Interviewer: The target is a YciI family protein from Actinomycetes, possibly one domain of it: MRYLILLKSDGDFGMPPTELFTAIGELGAEAVAAGVFVETGGLAPLDGSTLVTLAGGEITVSSEFEQSPAETVAAYTIYDVESVEEVVAWTERFFEVHRKHWPVWSGKAEIRQIFNGM

The starting design is a 90-residue minibinder: GDRLHIHLTLVRPDGEVSVEAEVTADDDDEPEVTVTKVELEPVDDDVFVVVIEASPGDRPFAITLLIVDDEVRRFFFFPPDFDVDVELEQ

Here is the predicted structure of the unmutated complex.
Amino acid sequence: MRYLILLKSDGDFGMPPTELFTAIGELGAEAVAAGVFVETGGLAPLDGSTLVTLAGGEITVSSEFEQSPAETVAAYTIYDVESVEEVVAWTERFFEVHRKHWPVWSGKAEIRQIFNGM
Amino acid sequence: GDRLHIHLTLVRPDGEVSVEAEVTADDDDEPEVTVTKVELEPVDDDVFVVVIEASPGDRPFAITLLIVDDEVRRFFFFPPDFDVDVELEQ
Repeated sequence: MRYLILLKSDGDFGMPPTELFTAIGELGAEAVAAGVFVETGGLAPLDGSTLVTLAGGEITVSSEFEQSPAETVAAYTIYDVESVEEVVAWTERFFEVHRKHWPVWSGKAEIRQIFNGM
Repeated sequence: GDRLHIHLTLVRPDGEVSVEAEVTADDDDEPEVTVTKVELEPVDDDVFVVVIEASPGDRPFAITLLIVDDEVRRFFFFPPDFDVDVELEQ
């Protein structure tokens, strides 16, 4: 089963420490070795991004967003796992790495199943 | 965002693995970026975690790369407003 993990973080936490980058790399190696890692990517901030809307028969293109900063997605990950509990465990480990190495950071992860699965 | 080119070489003198890294930018005045840290951690046979820190245009930048069987399997960098191209040479 494939799951999309949407990482959301609102705030300026400065530069992540080197130890965080090392630990994220190690956790990623474990996910690859377990055969669950599919893809990950960072997303541009909304500032400089594009919104295309269809409403009332009209198509509009804008660079202005009405979105809570706390709900803005900064990164995504796709895992292929046996259950949602497995994705939750991987996500808990990701947050434990942040708690250990970058304790001022806070964020949340929205986990959604992808139904076009394999 | 600023475009960065990251060139990596894995070097295996006497069986010990190390990494050489070069970072360049699309900037005619100063195309070469100062690399301030390069770390390699062997995690398993042919599995390496590489961390690079650099200062493109006096901005802080860091990237973690996972290398499996001489290929970059994934990477993650901060801040996210860079456009990053990664090349691993043998």

Where do they meet?

Designer: The binder lays its β-sheet against a target helix carrying Thr18, Phe21, Thr22, Gly25, Glu26, Gly28, Ala29 and Val32, and reaches the target loop residues Met15, Pro16 and Phe37. All structures and binding outcomes here are computed predictions, unsupported by experiment. Each variant is compared with the reference, the best design so far.

Interviewer: Binder Glu39 only grazes target Thr18 and Thr22. What does Glu39→Gln do?

Designer: Predicted affinity is about the same, so the starting design remains the reference. The glutamine forms a hydrogen bond to target Thr22, but at the interface's edge, that may merely replace a bond to water.

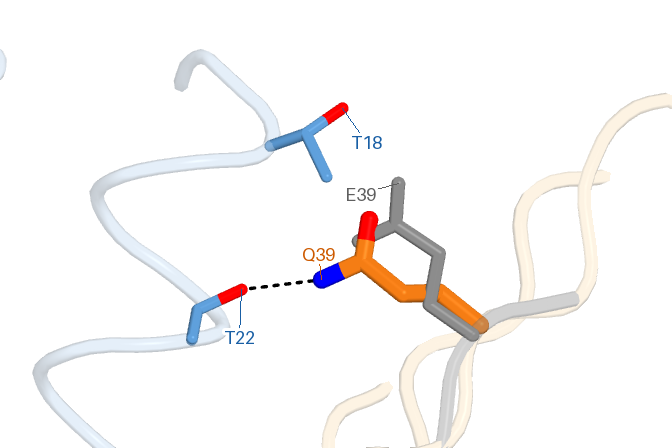
Glu39→Gln is shown with the old side chain gray, the new one orange, and target Thr18 and Thr22 blue. The close-ups each come from a single predicted structure, whose polar contacts are dashed; the description keeps to bonds found in a majority of the models.

Interviewer: What about Leu66→Met, where the leucine rests on target Ala29 and Val32?

Designer: Predicted affinity decreases. Methionine keeps both partners and adds target Gly28 and Phe37, while new contacts appear elsewhere, including binder Val68 with target Val32. The extra contacts don't explain the loss; perhaps leucine's shape fits better than a longer, more flexible chain.

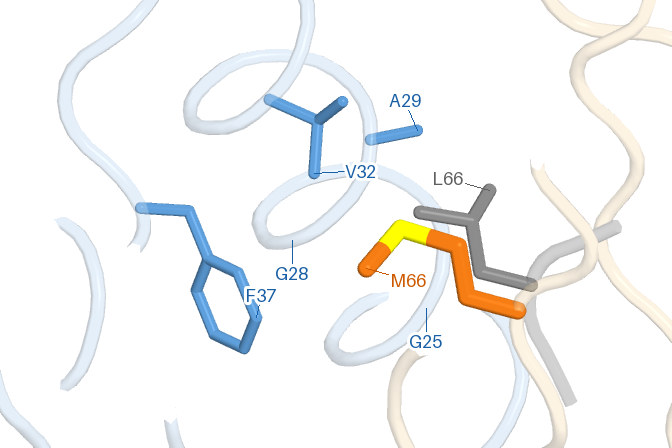
Leu66→Met is shown with target Gly28, Ala29, Val32 and Phe37.

Interviewer: Binder Phe76 lies against target Phe21. How does Phe76→Tyr fare?

Designer: Predicted affinity is essentially unchanged. Tyrosine meets target Phe21 and Ile24, and binder Thr64 also reaches that isoleucine. The aromatic ring common to both residues probably does the useful work.

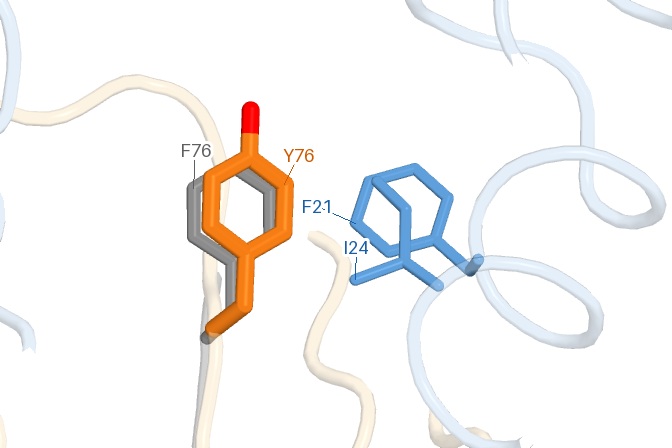
Phe76→Tyr is shown beside target Phe21 and Ile24.

Interviewer: And Val51→Arg? The valine, on strand 4, sits against target Phe21 and Thr22.

Designer: Predicted affinity is far lower. The binder can no longer be placed reliably, so there are no new contacts to interpret. A long, charged side chain probably cannot be accommodated where a small hydrophobic one meets the helix.

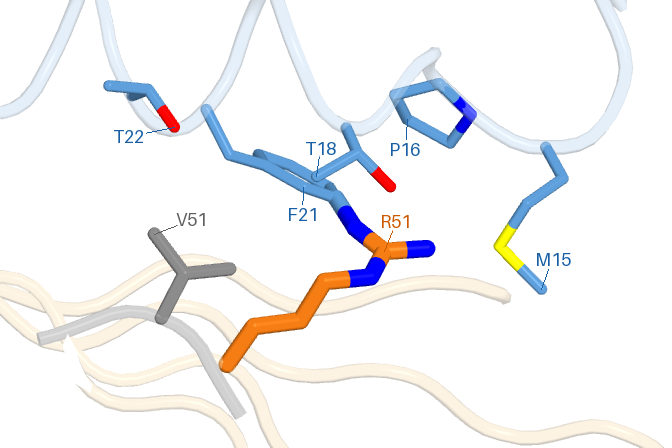
Val51→Arg is shown with target Thr18, Phe21 and Thr22.

Interviewer: Pro60, in a binder loop, touches target Met15. What happens with Pro60→Gln?

Designer: This variant has lower predicted affinity. Glutamine still touches the methionine, but the binder shifts, and its Val49 loses target Gly25 while its Val47 picks that residue up. The altered seating may matter more than the local contact.

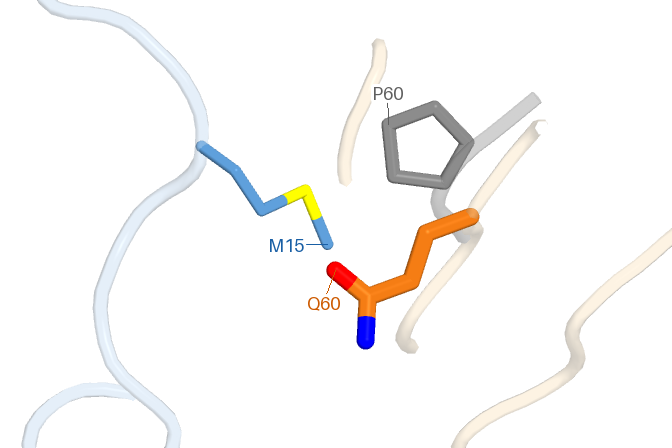
Pro60→Gln is shown beside target Met15.

Interviewer: Binder Glu41, on strand 3, lies against target Glu26, with their negative charges close together. What comes of Glu41→Thr?

Designer: Predicted affinity increases, and this variant becomes the reference. Threonine only brushes target Thr22 and Glu26, while binder Val49 now rests against that glutamate. The likely benefit is relief from charge repulsion, which a short neutral residue can provide while making little contact itself.

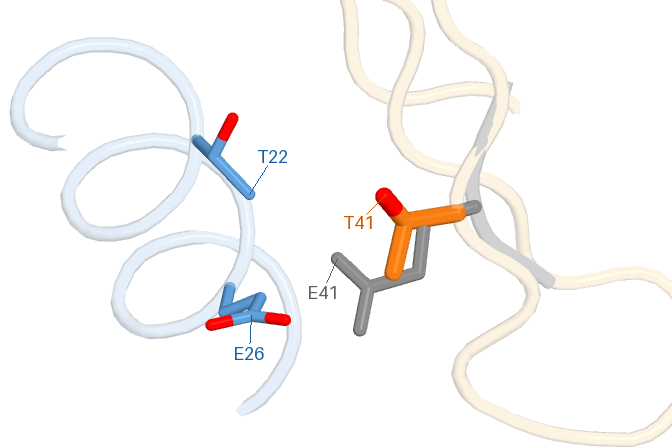
Glu41→Thr is shown with target Thr22 and Glu26.

Interviewer: With Thr41 in the binder, what does Pro60→Val do at the contact with target Met15?

Designer: Predicted affinity decreases sharply. Valine keeps the contact, but the binder moves: its Val49 leaves target Gly25 and Glu26, and its Val51 leaves target Thr22. A side chain branched next to the backbone may favor a loop shape that seats the sheet poorly.

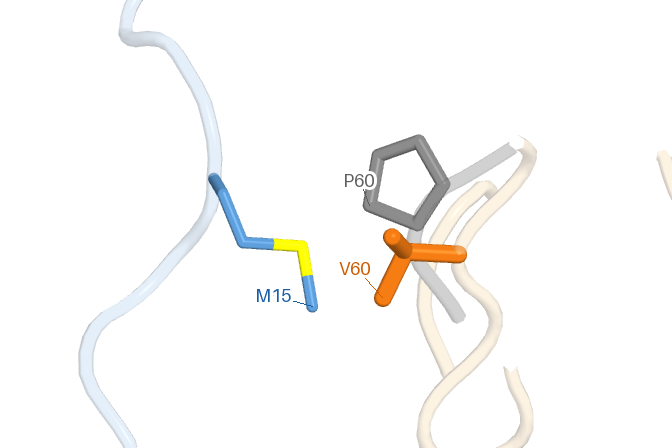
Pro60→Val is shown beside target Met15.

Interviewer: How about Leu66→Tyr, replacing the strand 5 leucine that meets target Ala29 and Val32?

Designer: Predicted affinity is much lower, and no dependable arrangement of the complex emerges. The ring is probably too bulky for this spot. Together with the methionine result, that suggests a space closely matched to leucine.

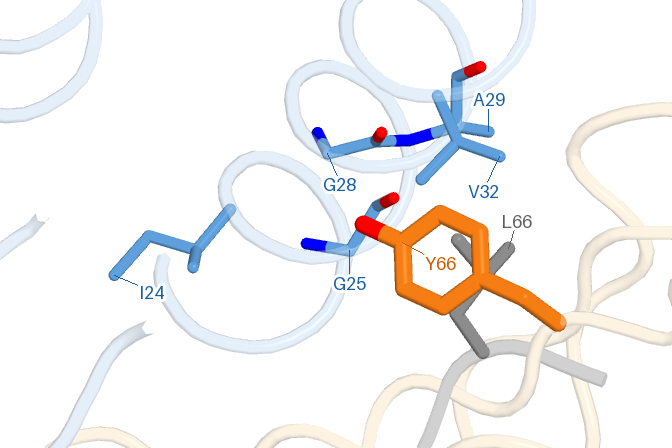
Leu66→Tyr is laid onto the reference's pose, with target Gly25, Gly28, Ala29 and Val32.

Interviewer: Binder Arg74, on strand 6, hydrogen-bonds to the backbone of target Ile24 and lies on target Gly28 and Phe37. What follows from Arg74→Phe?

Designer: Predicted affinity is higher, so the swap joins Thr41 in the reference. The ring gives up the hydrogen bond, keeps target Gly28 and Phe37, and adds target Thr40. Binder Arg73 also meets target Phe37 and hydrogen-bonds to its backbone. Glycine leaves a flat patch on a helix, which plausibly suits a nonpolar ring better than a charged group.

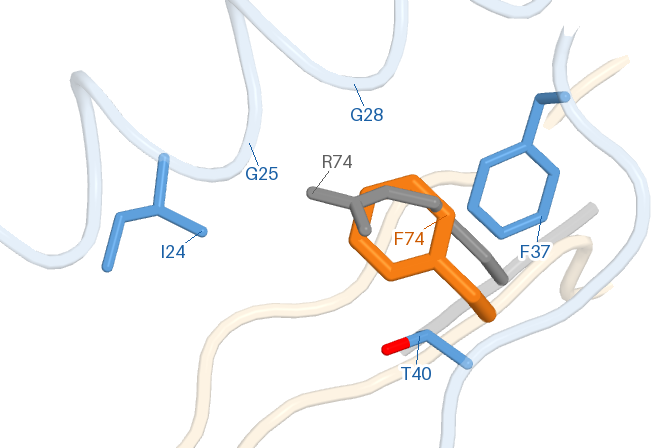
Arg74→Phe is shown with target Ile24, Gly28, Phe37 and Thr40.

Interviewer: Binder Phe77 has only a glancing contact with target Phe21. What does Phe77→Tyr give?

Designer: Predicted affinity holds about steady, and tyrosine is just as peripheral. Binder Arg73 loses its contacts with target Phe37 at no evident cost, which suggests they are not essential.

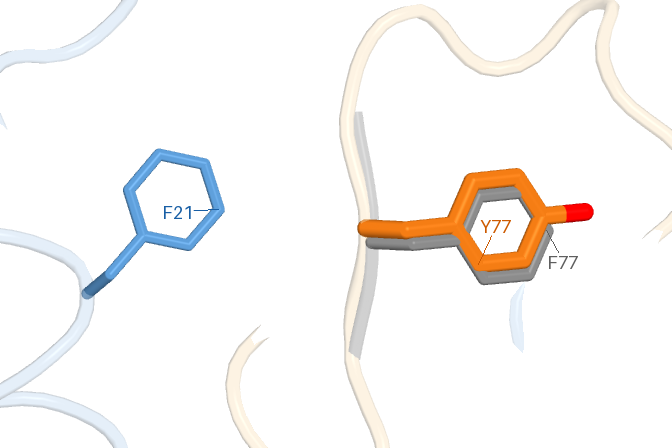
Phe77→Tyr is shown with target Phe21.

Interviewer: On strand 5, binder Ala62 touches target Phe21. What is the effect of Ala62→Pro?

Designer: There is a large decrease in predicted affinity. Proline keeps that contact and adds target Pro16, while binder Phe78 loses target Met15. Proline lacks a backbone amide hydrogen and restricts backbone angles, so it probably disturbs the strand.

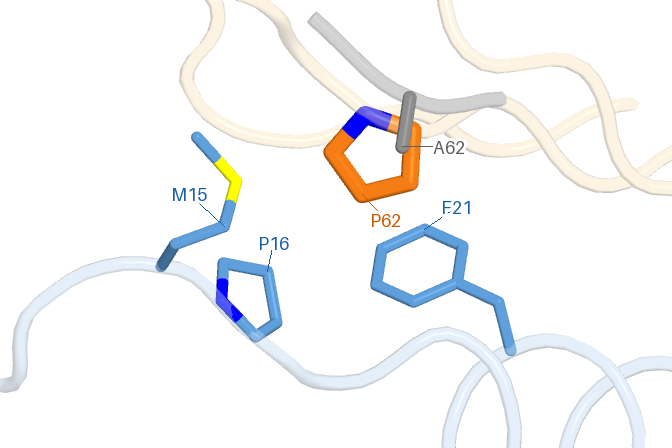
Ala62→Pro is shown with target Met15, Pro16 and Phe21.

Interviewer: Binder Phe78 covers target Met15, Pro16 and Phe21. How does Phe78→Leu compare?

Designer: The two are about level in predicted affinity, and phenylalanine stays. Leucine reaches the same partners, so this position seems not to require an aromatic ring.

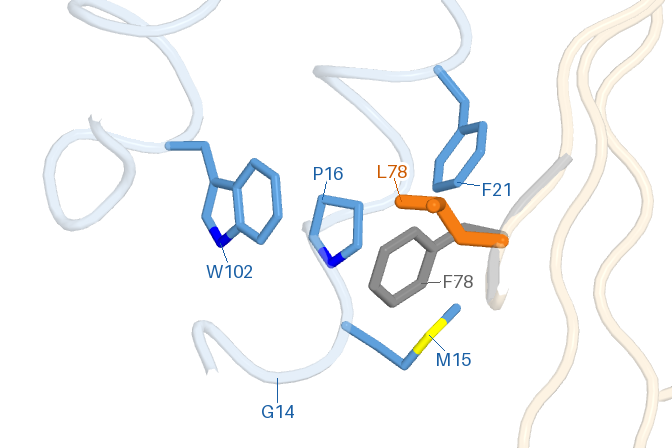
Phe78→Leu is shown with target Met15, Pro16, Phe21 and Trp102.

Interviewer: What about Phe74→Trp, where the phenylalanine meets target Gly28, Phe37 and Thr40?

Designer: Predicted affinity is lower. Tryptophan keeps target Phe37 and Thr40 but trades Gly28 for Ile24 and Gly25, and binder Phe76 loses its contact with target Ile24. The larger ring may sit differently on the helix and crowd its neighbor.

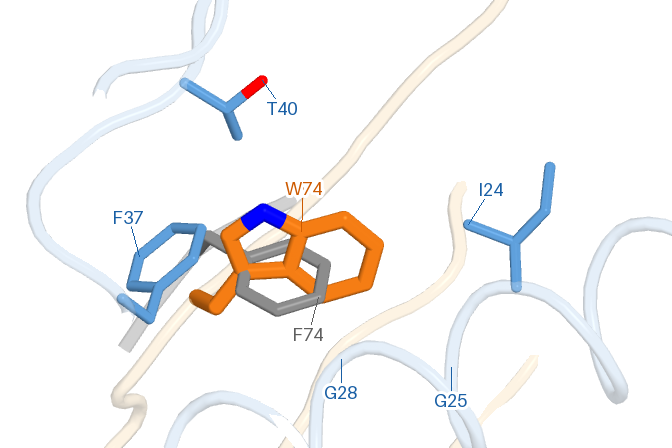
Phe74→Trp is shown with target Ile24, Gly25, Gly28, Phe37 and Thr40.

Interviewer: And Glu39→Arg, at the glutamate that skims target Thr18 and Thr22?

Designer: No clear change in predicted affinity results. Arginine forms a salt bridge with target Glu19 and a hydrogen bond to target Thr22. The cost of shedding water and ordering a long side chain may cancel what these bonds offer.

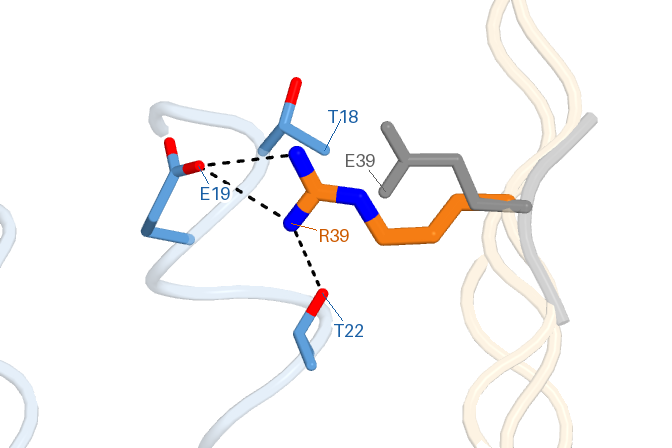
Glu39→Arg is shown with target Thr18, Glu19 and Thr22.

Interviewer: Phe74→Tyr adds a hydroxyl to the ring lying on target Gly28, Phe37 and Thr40. What happens?

Designer: Predicted affinity decreases. Tyrosine has the same partners, so the contacts offer no explanation. One possibility is that the hydroxyl is partly buried without a hydrogen bond to compensate.

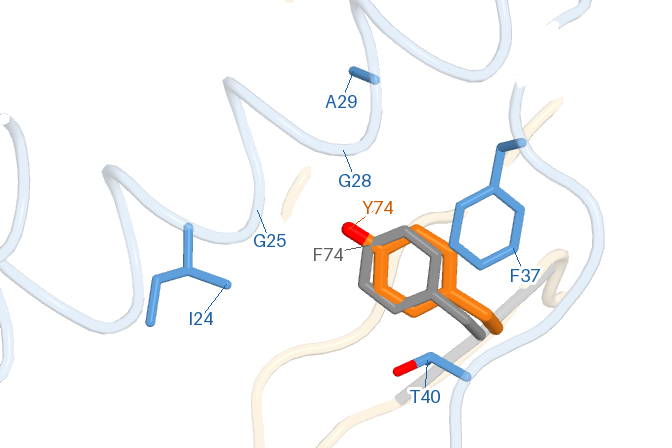
Phe74→Tyr is shown with target Gly28, Ala29, Phe37 and Thr40.

Interviewer: What does Pro60→Lys do, in the loop touching target Met15?

Designer: It leaves predicted affinity roughly unchanged, and proline stays. Lysine keeps the methionine contact without the shift seen with glutamine or valine. Proline is therefore replaceable, and preserving the binder's seating may be what counts, though the contacts don't show why lysine manages it.

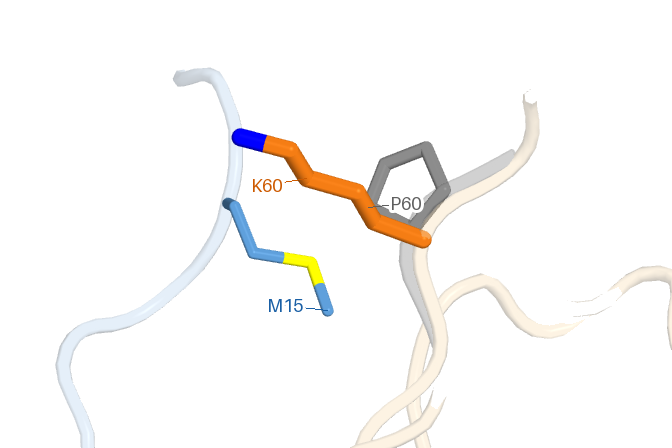
Pro60→Lys is shown beside target Met15.

Interviewer: How does Ala62→Ile fare, replacing the methyl group against target Phe21?

Designer: Predicted affinity increases, and the swap enters the reference. Isoleucine spans target Met15, Pro16 and Phe21, and binder Asp81 gains a contact with target Pro45. It probably fills hydrophobic space that alanine leaves open and, unlike proline, is well suited to a β-strand.

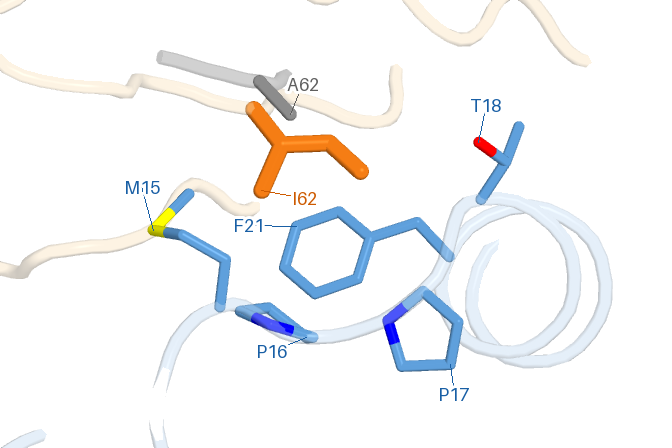
Ala62→Ile is shown with target Met15, Pro16 and Phe21.

Interviewer: With Ile62 in the binder, what about Phe78→Trp, at the ring over target Met15, Pro16 and Phe21?

Designer: Predicted affinity stays much the same, so the reference stands. Tryptophan keeps target Met15 and Pro16 and exchanges Phe21 for Gly14, while binder Glu53 gains target Met15. These gains and losses may simply balance.

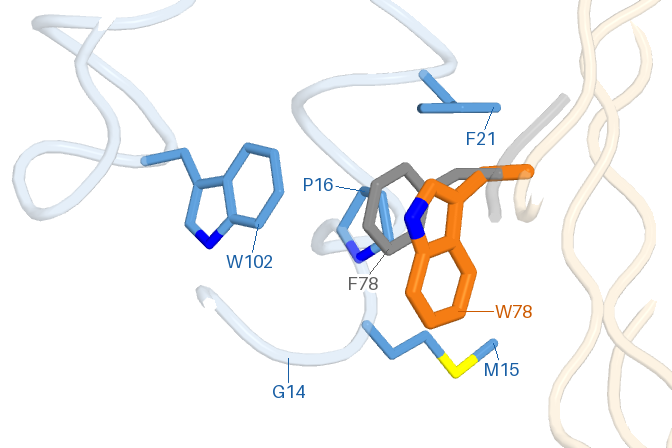
Phe78→Trp is shown with target Gly14, Met15, Pro16 and Phe21.

Interviewer: Which design is best overall?

Designer: Glu41→Thr + Ala62→Ile + Arg74→Phe, with predicted affinity far higher than the start's and a confidently modelled interface. Its sequence is: GDRLHIHLTLVRPDGEVSVEAEVTADDDDEPEVTVTKVELTPVDDDVFVVVIEASPGDRPFIITLLIVDDEVRFFFFFPPDFDVDVELEQ

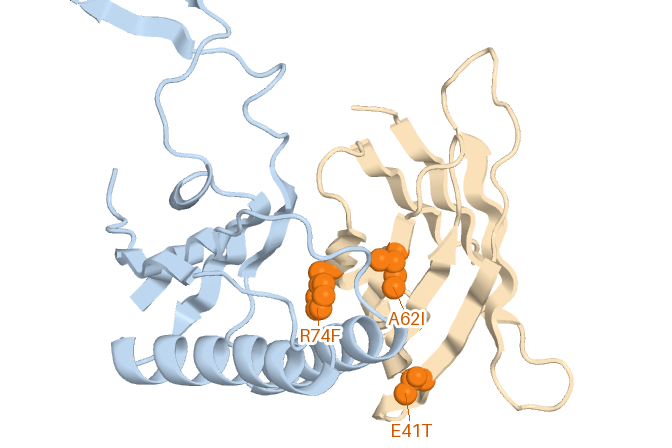
The final complex is shown with the target pale blue, the binder pale orange, and side chains that differ from the start as orange spheres.

Interviewer: What does this target want from a binder?

Designer: The predictions favor a closely fitted hydrophobic sheet. Binder Val51, Ile62, Thr64, Phe76 and Phe78 surround target Phe21, with a branched, strand-compatible residue at binder position 62 also reaching target Met15 and Pro16. Farther along the helix, they favor binder Leu66 against target Ala29 and Val32, and a plain phenyl ring at binder position 74 over target Gly28 and Phe37. Facing target Glu26, a small neutral residue is preferred to an acid at binder position 41. Binder Lys37 and Glu53 hydrogen-bond to target Thr18, though no swap tests their contribution.

There is latitude at binder positions 76 and 78, which accept the other large side chains tried, while extra polar bonds from position 39 bring no clear predicted gain. The predictions disfavor arginine at 51, proline at 62, methionine or tyrosine at 66, a larger or hydroxylated ring at 74, and swaps at 60 that shift the binder on the helix.